Client: The target is a ferredoxin from Bacillales. Target sequence: MPKYAIVNQDTCIACGNCEDVAPTIFELDEEGLAYVKVDQNEGVTPITEEKLEQLEEAQEECPTDSIIVAEQPFK
The binder is a minibinder of 88 residues. Starting binder sequence: PHRRRYRKLKRYKKELPEIIEIARKHRRKLIKELKNSDLSEKEKERLADRYEELAVDEVERLLDIDDELVEEIREIFRNAFMKLVRRQ

Backbone model:
Amino acid sequence: MPKYAIVNQDTCIACGNCEDVAPTIFELDEEGLAYVKVDQNEGVTPITEEKLEQLEEAQEECPTDSIIVAEQPFK
Amino acid sequence: PHRRRYRKLKRYKKELPEIIEIARKHRRKLIKELKNSDLSEKEKERLADRYEELAVDEVERLLDIDDELVEEIREIFRNAFMKLVRRQ
């Protein structure tokens, strides 16, 4: 099953933990807010299978629960 | 789970929205000062330290939270503000 991800930047506290855990998935923008880099946080590109463990770890470790994972594109 | 860096914050769900707003306010002020000034790297780091202190002081003043959570919030704010000035 494909997985899609975005960061809710309204609740992101800019701690950078998700980039530390999953640097191939997340990056920080100019304001320090995390985003999913493959699709500029649009949530329309499946996360590859080899990255799913890191994605789930980053989601679990987010202190504000700002990482949203779905089995359908966000659009 | 080998790294559970921010577990204490999750216990304070009622306080979390205000903590996020305090962080967002000070982060935006820091960004404005960084854009409006010609600062050395050391001066930028001192500015980040200043905003960390202001944000933590505001959390401590406005919210009834314990010292262990305050220290976790300090780490979060320090990492956030220092990353802004260091261009991770």

Consultant: All the structures and effects we discuss are computed, not measured: plausible predictions from a structural model that no experiment has confirmed.

Client: Take the starting design as the reference. The first variant carries two mutations: R5N, in the binder's opening loop, and R27K, in its helix 2. How does it do?

Consultant: It ranks worse than the reference, which stays as it is. In the reference, binder Arg5 hydrogen-bonds to target Asn17 and forms a salt bridge with target Asp20. Binder Arg27 lies against target Ala14, and its side chain hydrogen-bonds to the backbone of target Glu31. For the variant, the model doesn't settle on an arrangement reliable enough to read new contacts from. R5N does remove a positive charge that faces an acidic residue, which may contribute, but the two mutations can't be separated.

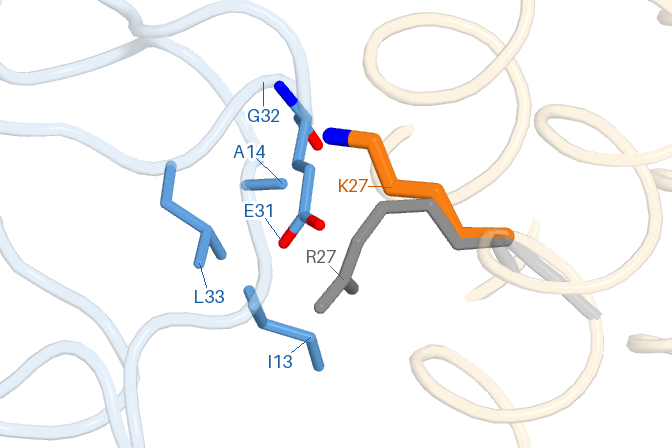
Close-up of R27K laid onto the earlier design's pose, with the old side chain gray, the new one orange and target residues Ala14, Glu31 and Leu33 among those in blue. These views use one predicted model apiece and draw its polar contacts as dashes; some don't hold up in repeat predictions, and the text doesn't count them.

Client: Next is R3H, near the start of the same binder loop. What does swapping Arg for His do?

Consultant: It is predicted to be beneficial, so R3H is carried forward into the reference. Binder Arg3 only grazes target Asp20, Val21 and Glu61. His3 makes a steadier contact with target Glu61. A smaller, aromatic side chain may simply settle better here, although one modest contact is thin evidence for the gain.

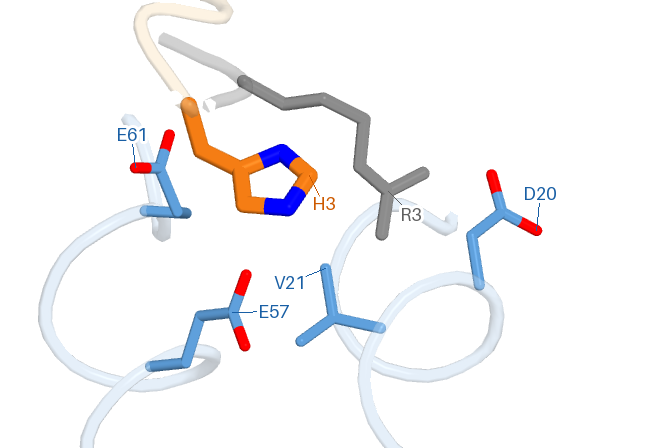
Close-up of R3H near target residues Asp20, Val21, Glu57 and Glu61.

Client: What about H26Y, in helix 2 of the binder?

Consultant: The calculation treats it as neutral: the variant ranks about level with the reference, which is kept unchanged. Neither His26 nor Tyr26 has a lasting contact with the target. That fits the result, since a side chain that doesn't touch the target has little direct means of changing the modelled interaction.

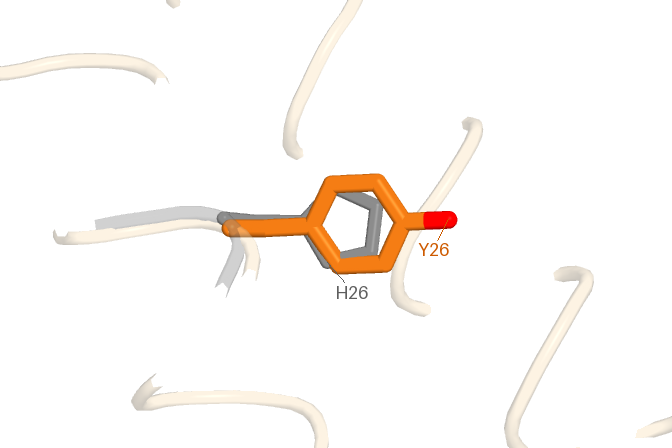
Close-up of H26Y, where no target residue is close enough to be drawn.

Client: The next variant pairs two mutations in helix 4 of the binder, F81M and K83Y. How does it compare?

Consultant: It outperforms the reference in silico, and both mutations are carried forward. Residue 81 has no lasting target contact before or after. Residue 83 changes partners: Lys83 touches target Gly16 and forms a salt bridge with target Asp20, whereas Tyr83 hydrogen-bonds through its side chain to the backbone of target Leu28 and Asp29 and lies against Leu28 and Gly32. Nearby, binder Ile76 trades target Pro63 for Cys15, and binder Arg87 trades Leu28 for Glu30. Tyr can offer both a ring and a hydroxyl group, which may suit this strand, but no variant tests K83Y without F81M.

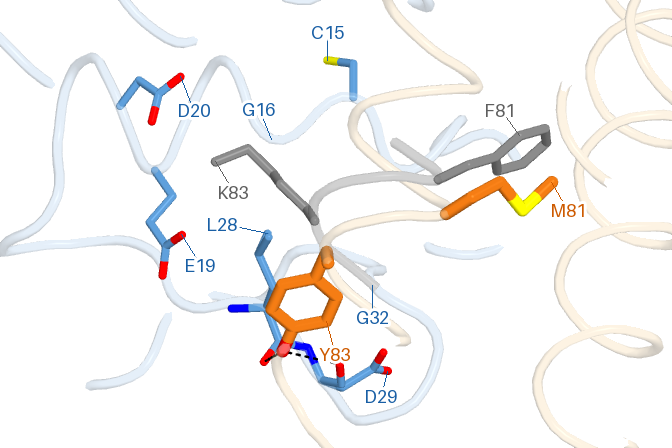
Close-up of K83Y and F81M beside target residues Gly16, Asp20, Leu28, Asp29 and Gly32.

Client: Staying in helix 4, A80I replaces a very small side chain with a larger, greasy one. What happens?

Consultant: The calculation strongly disfavors it, and the reference keeps Ala80. Both Ala80 and Ile80 touch target Ala14, so the direct contact survives. Elsewhere, binder His3 loses its contact with target Glu61. The likeliest explanation is size: the extra bulk may be hard to fit where the helix runs close to the target.

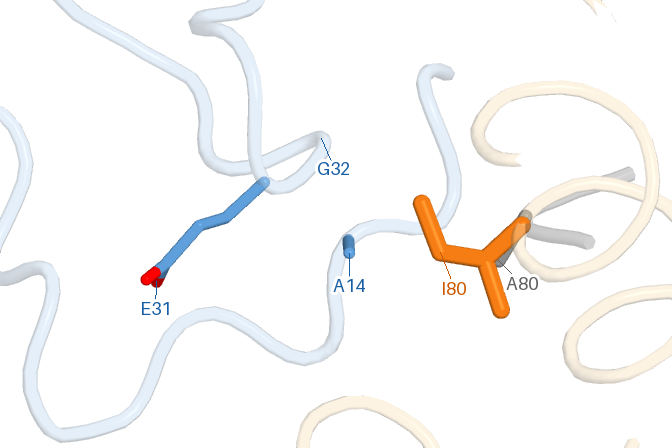
Close-up of A80I near target residues Ala14, Glu31 and Gly32.

Client: And A80E, which puts a longer, negatively charged side chain at the same position?

Consultant: The modelled interaction gets much weaker, so Ala80 stays in the reference. Glu80 still touches target Ala14 and gains no new partner. Bulk is again a reasonable inference, because it would account for Ile and Glu alike despite their different chemistry.

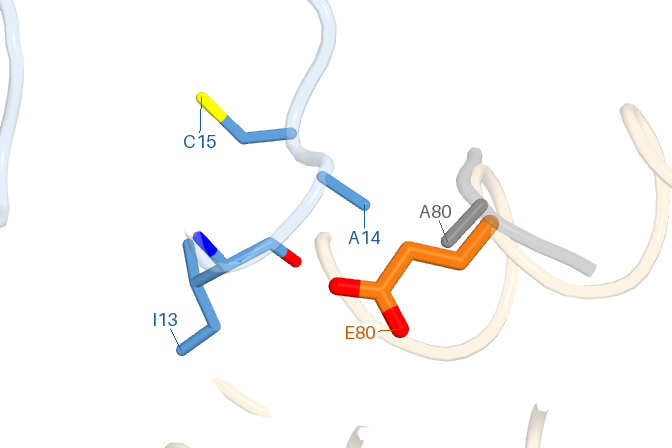
Close-up of A80E near target residues Ile13, Ala14 and Cys15.

Client: The next variant combines Y6F, in the binder's first loop, with F77R, in helix 4. How does it rank?

Consultant: Far worse than the reference, which is unchanged. Tyr6 lies against target Cys15, Asn17 and Pro63, and Phe6 keeps all three contacts. Phe77 only brushes target Ile13, while Arg77 gains a side-chain hydrogen bond to that residue's backbone. Other contacts disappear: binder His3 with target Glu61, Arg27 with Ala14, and the salt bridge between Arg28 and Glu31. Those losses may outweigh the new hydrogen bond, but the variant can't show which mutation causes them.

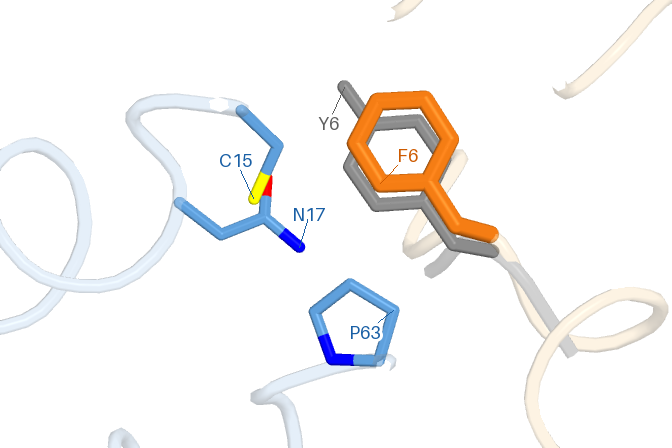
Close-up of Y6F beside target residues Cys15, Asn17 and Pro63.

Client: I20Y introduces a large aromatic residue in helix 2. What is its effect?

Consultant: It is predicted to be strongly deleterious, and Ile20 remains in the reference. Ile20 sits against target Thr11 and Thr64. Tyr20 looks busier, with side-chain hydrogen bonds to the backbone of target Gln9 and Asp10 and contacts with Asp10, Thr11 and Cys12, yet it gives up Thr64. The larger ring may not fit the space Ile occupies, and the added hydrogen bonds don't make up for it in the ranking.

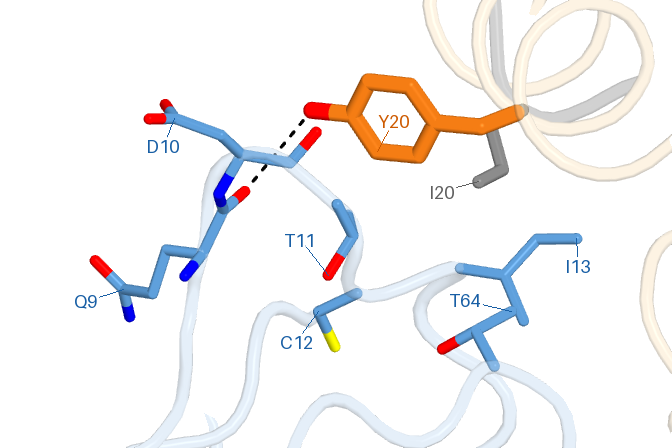
Close-up of I20Y among target residues Gln9, Asp10, Thr11, Cys12, Ile13 and Thr64.

Client: Now R27N, also in helix 2, which swaps a long charged side chain for a short neutral one?

Consultant: This variant underperforms the reference by a wide margin in silico, so Arg27 stays. Asn27 still touches target Ala14, but its hydrogen bonds now go to the backbone of Ile13 and Ala14 instead of Glu31. The whole binder shifts. Binder Lys10, Ala80 and Tyr83 pick up contacts with target Asp65, Cys15 and Gly16 respectively, while His3 loses Glu61, Arg5 loses its salt bridge with Asp20 and Tyr6 loses Cys15. Asn is probably too short to hold on to Glu31.

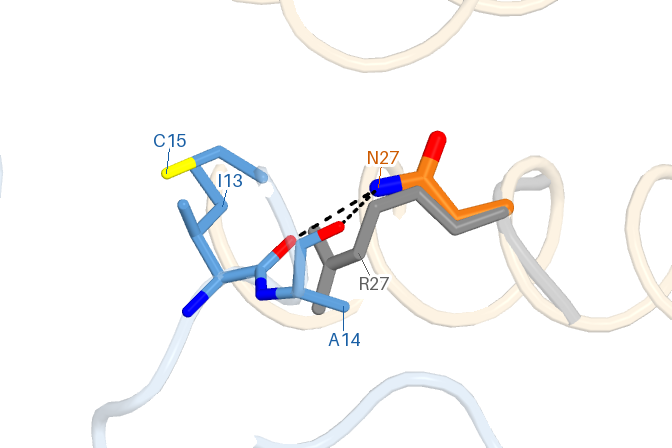
Close-up of R27N, with the old binder laid onto the new pose, near target residues Ile13, Ala14 and Cys15.

Client: What does Y6L do in the first loop, where an aliphatic side chain replaces the aromatic one?

Consultant: The modelled interaction becomes far weaker, and the reference retains Tyr6. Leu6 still touches target Asn17 and Pro63 but loses Cys15. Two salt bridges also vanish, from binder Arg5 to target Asp20 and from binder Arg28 to target Glu31. Leu has neither the ring nor the hydroxyl of Tyr, so it may fill this spot less well.

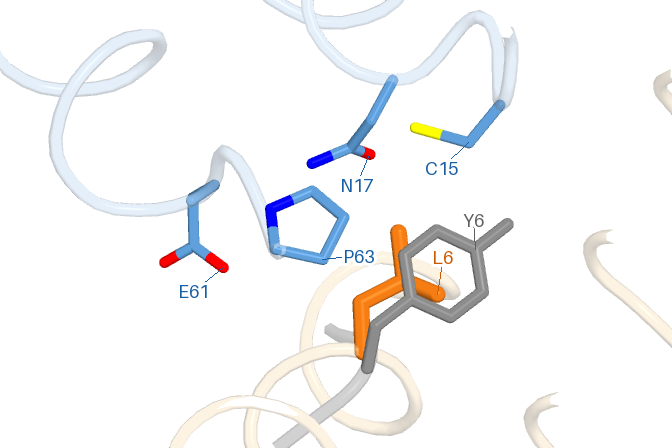
Close-up of Y6L beside target residues Cys15, Asn17, Glu61 and Pro63.

Client: The next variant joins H3K in the loop with I20E in helix 2. Where does it land?

Consultant: Roughly level with the reference, which isn't replaced. Lys3 has no lasting contact, so the touch on target Glu61 is gone. Glu20 keeps Ile20's contacts with target Thr11 and Thr64. Those preserved contacts may be why a charged residue is tolerated here, but one mutation could also be offsetting the other.

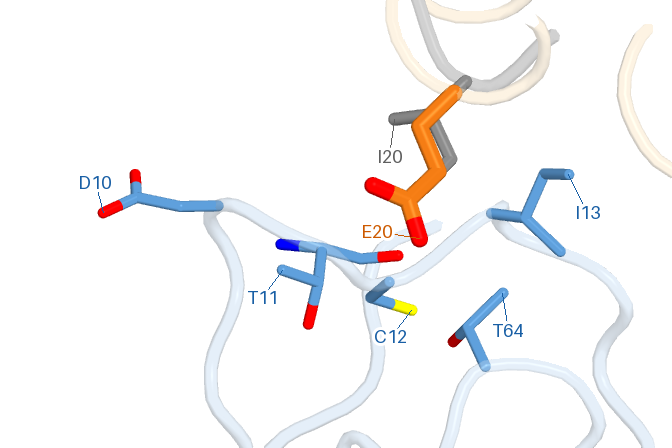
Close-up of I20E among target residues Asp10, Thr11, Cys12, Ile13 and Thr64.

Client: R27Q returns to helix 2 with a neutral side chain longer than Asn. How does it fare?

Consultant: It ranks worse, so Arg27 is kept. Gln27 hydrogen-bonds to the backbone of target Ile13 and gives up both Ala14 and the backbone of Glu31. Binder Arg24 gains target Leu33 and Arg87 gains Asp29, while His3 loses Glu61 and Arg28 loses its salt bridge with Glu31. As with Asn, the neutral side chain is shorter than Arg and lets go of Glu31, which plausibly explains the drop.

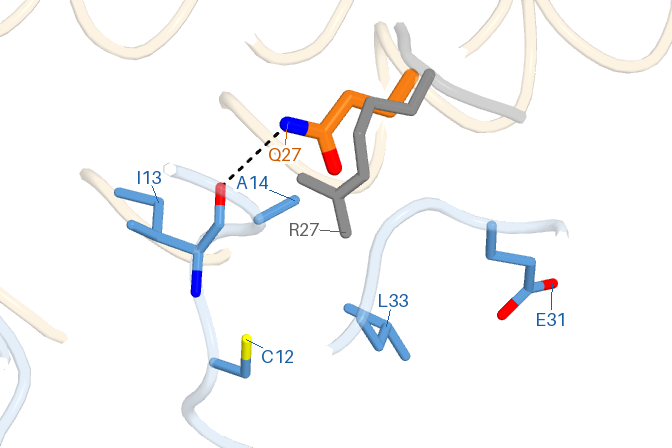
Close-up of R27Q near target residues Cys12, Ile13, Ala14, Glu31 and Leu33.

Client: What about I19Y and I20L together, on neighboring positions in helix 2?

Consultant: The calculation strongly disfavors the pair, and neither is adopted. Ile19 barely reaches target Ile13, whereas Tyr19 rests against it. Leu20 keeps target Thr11 and adds Ile13 but loses Thr64. Losing Thr64 may matter, though the bulky Tyr19 could be equally responsible.

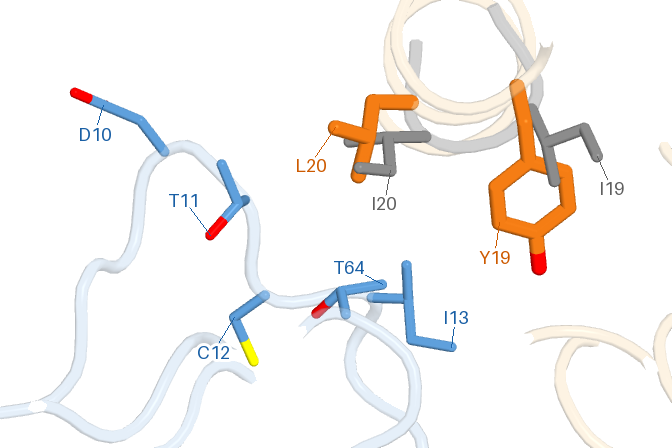
Close-up of I20L and I19Y among target residues Asp10, Thr11, Cys12, Ile13 and Thr64.

Client: Then R4A in the loop with R24M in helix 2, which removes two positive charges?

Consultant: The variant is predicted to be deleterious, and the reference stands. Arg4 only skims target Glu61, and Ala4 has no steady contact. Arg24 makes a side-chain hydrogen bond to the backbone of target Asp10; Met24 merely skims Gln9, Asp10 and Cys12. Binder His3 also loses Glu61, and Arg28 loses its salt bridge with Glu31. Met can't replace the charged, hydrogen-bonding group of Arg, a likely part of the cost, but R4A isn't tested separately.

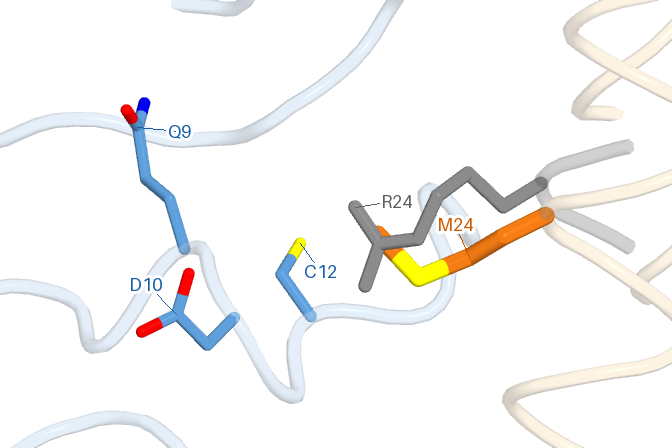
Close-up of R24M near target residues Gln9, Asp10 and Cys12.

Client: The following variant has A23N in helix 2 and D38R in a binder loop. What is the verdict?

Consultant: It ranks better, so both mutations enter the reference. Ala23 barely meets target Ile13, while Asn23 makes a proper contact with it. Residue 38 has no lasting target contact as Asp or as Arg. Binder Arg4 gains a salt bridge with target Glu60, and His3 loses Glu61. Replacing a negative charge with a positive one may help at longer range against so acidic a surface, but the calculation doesn't show how the benefit divides between the two.

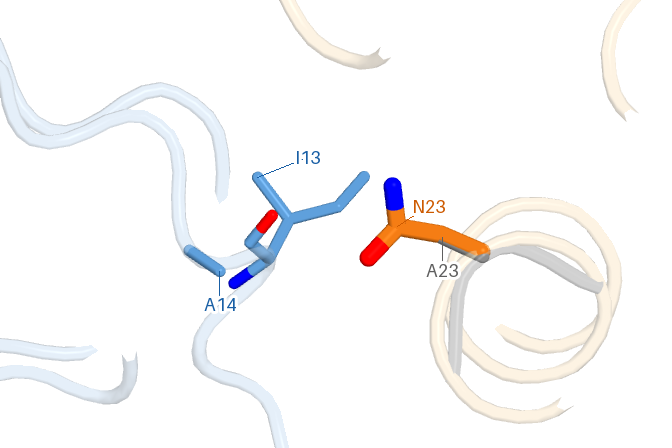
Close-up of A23N near target residues Ile13 and Ala14.

Client: Now I20V with R28V, both in helix 2. Does trimming these side chains change much?

Consultant: Yes, the modelled interaction gets weaker, and the reference is unchanged. In the current reference, Ile20 touches target Thr11, Ile13 and Thr64; the smaller Val20 keeps the first two and loses Thr64. Arg28 only brushes target Glu31, and Val28 has no steady contact. Binder Lys10 also loses its hydrogen bond to the backbone of target Cys62. Val20 may be too small to reach Thr64, but R28V also removes a positive charge, so the blame is shared.

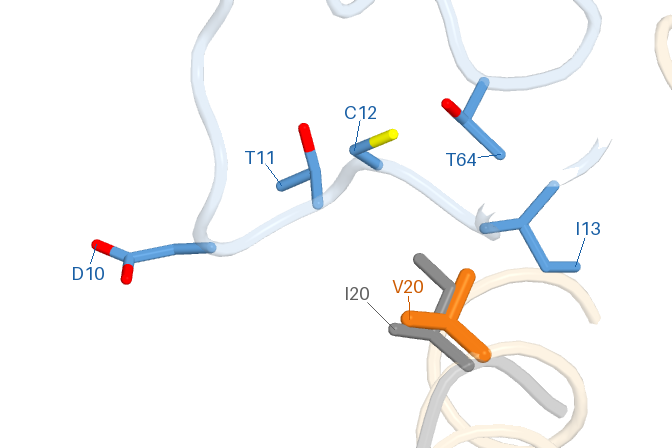
Close-up of I20V among target residues Asp10, Thr11, Cys12, Ile13 and Thr64.

Client: What if two Leu residues become polar: L9Q in helix 1 and L16R in helix 2?

Consultant: The variant ranks far worse, and both Leu residues stay. Gln9 still touches target Pro63, as Leu9 does, but Arg16 loses Leu16's contact with target Thr64. Binder Arg4 loses target Glu60 and Glu61, and Arg5 loses its salt bridge with Asp20. Giving up greasy surface probably hurts, though which Leu matters more stays open.

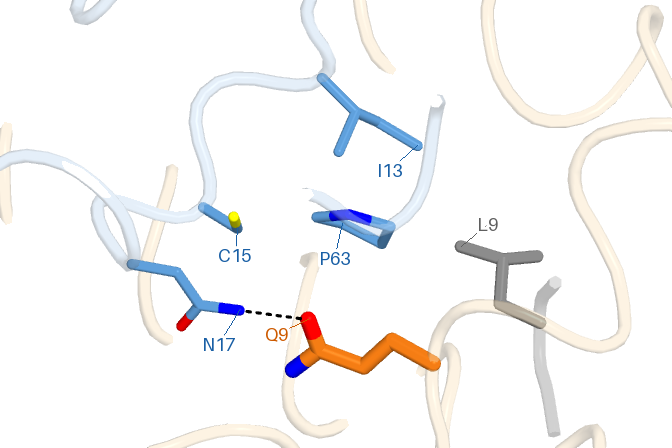
Close-up of L9Q near target residues Ile13, Cys15, Asn17 and Pro63.

Client: And Y6F in the loop paired with A80Q in helix 4?

Consultant: This combination is strongly disfavored by the calculation, so Tyr6 and Ala80 remain. Phe6 keeps target Cys15 and Pro63 but loses Asn17. Gln80 stays against target Ala14 and adds a side-chain hydrogen bond to the backbone of Ile13. The added bulk at position 80 is a plausible cause, given how Ile and Glu fare there, but Y6F may contribute too.

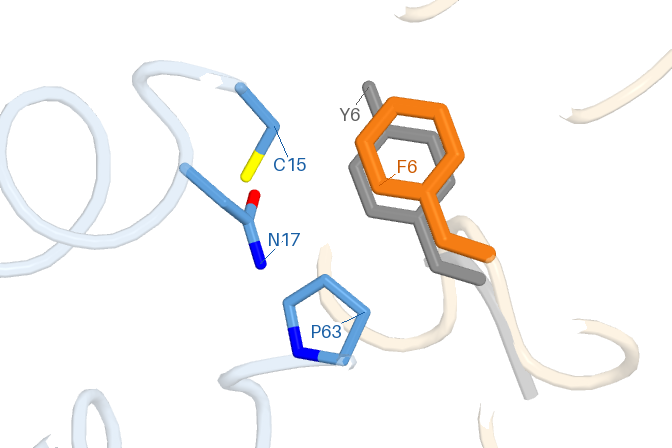
Close-up of Y6F beside target residues Cys15, Asn17 and Pro63.

Client: Which design stands as the overall best?

Consultant: The reference carrying R3H, A23N, D38R, F81M and K83Y. It ranks far better than the starting design, and its modelled interface is confident. Final binder sequence: PHHRRYRKLKRYKKELPEIIEINRKHRRKLIKELKNSRLSEKEKERLADRYEELAVDEVERLLDIDDELVEEIREIFRNAMMYLVRRQ

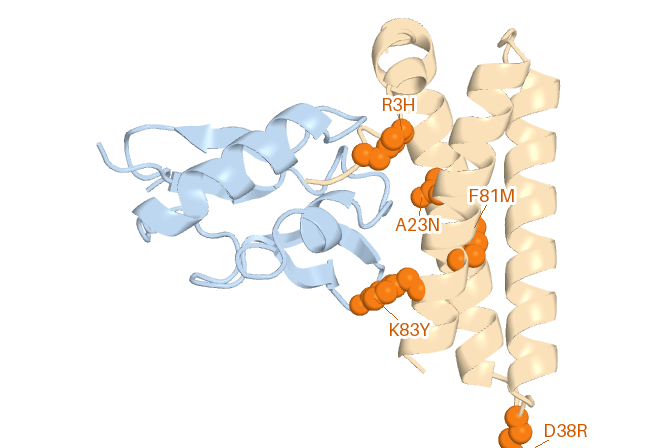
The whole final complex, with the target pale blue, the binder pale orange and the side chains that differ from the start shown as orange spheres.

Client: So what does this target want from a binder?

Consultant: The predictions favor positive charge around its acidic rim. In the final model, binder Arg4 pairs with target Glu60, Arg5 with Asp20, and Lys10 and Lys13 with Asp65. Arg24 and Arg27 hydrogen-bond to the backbone of target Asp10 and Glu31. Position 27 has the clearest support: Asn and Gln each rank worse on their own. Lys also does, but only alongside R5N.

Between those charges, the predictions favor side chains that fit closely. Tyr suits position 6, where Leu alone is strongly disfavored; Phe fails only in company, so the value of the hydroxyl is unsettled. Position 80 wants to stay small: Ile and Glu each rank far worse alone, and Gln does so alongside Y6F. Leu at 9 and 16 looks worth keeping, though those positions are tested only together.

At position 20, the useful guide is contact with target Thr64. Tyr, Leu and Val all lose it and rank worse, although only Tyr is tested alone. Glu keeps it and comes out neutral alongside H3K, so a greasy side chain isn't strictly required.

Tyr at 83 and Asn at 23 are favored within their pairs, and His at 3 is favored alone, though its contact with target Glu61 is absent from the final model. What to avoid is bulk at position 80, short neutral replacements for Arg27, and trusting a new hydrogen bond by itself: several variants gain one and still rank worse.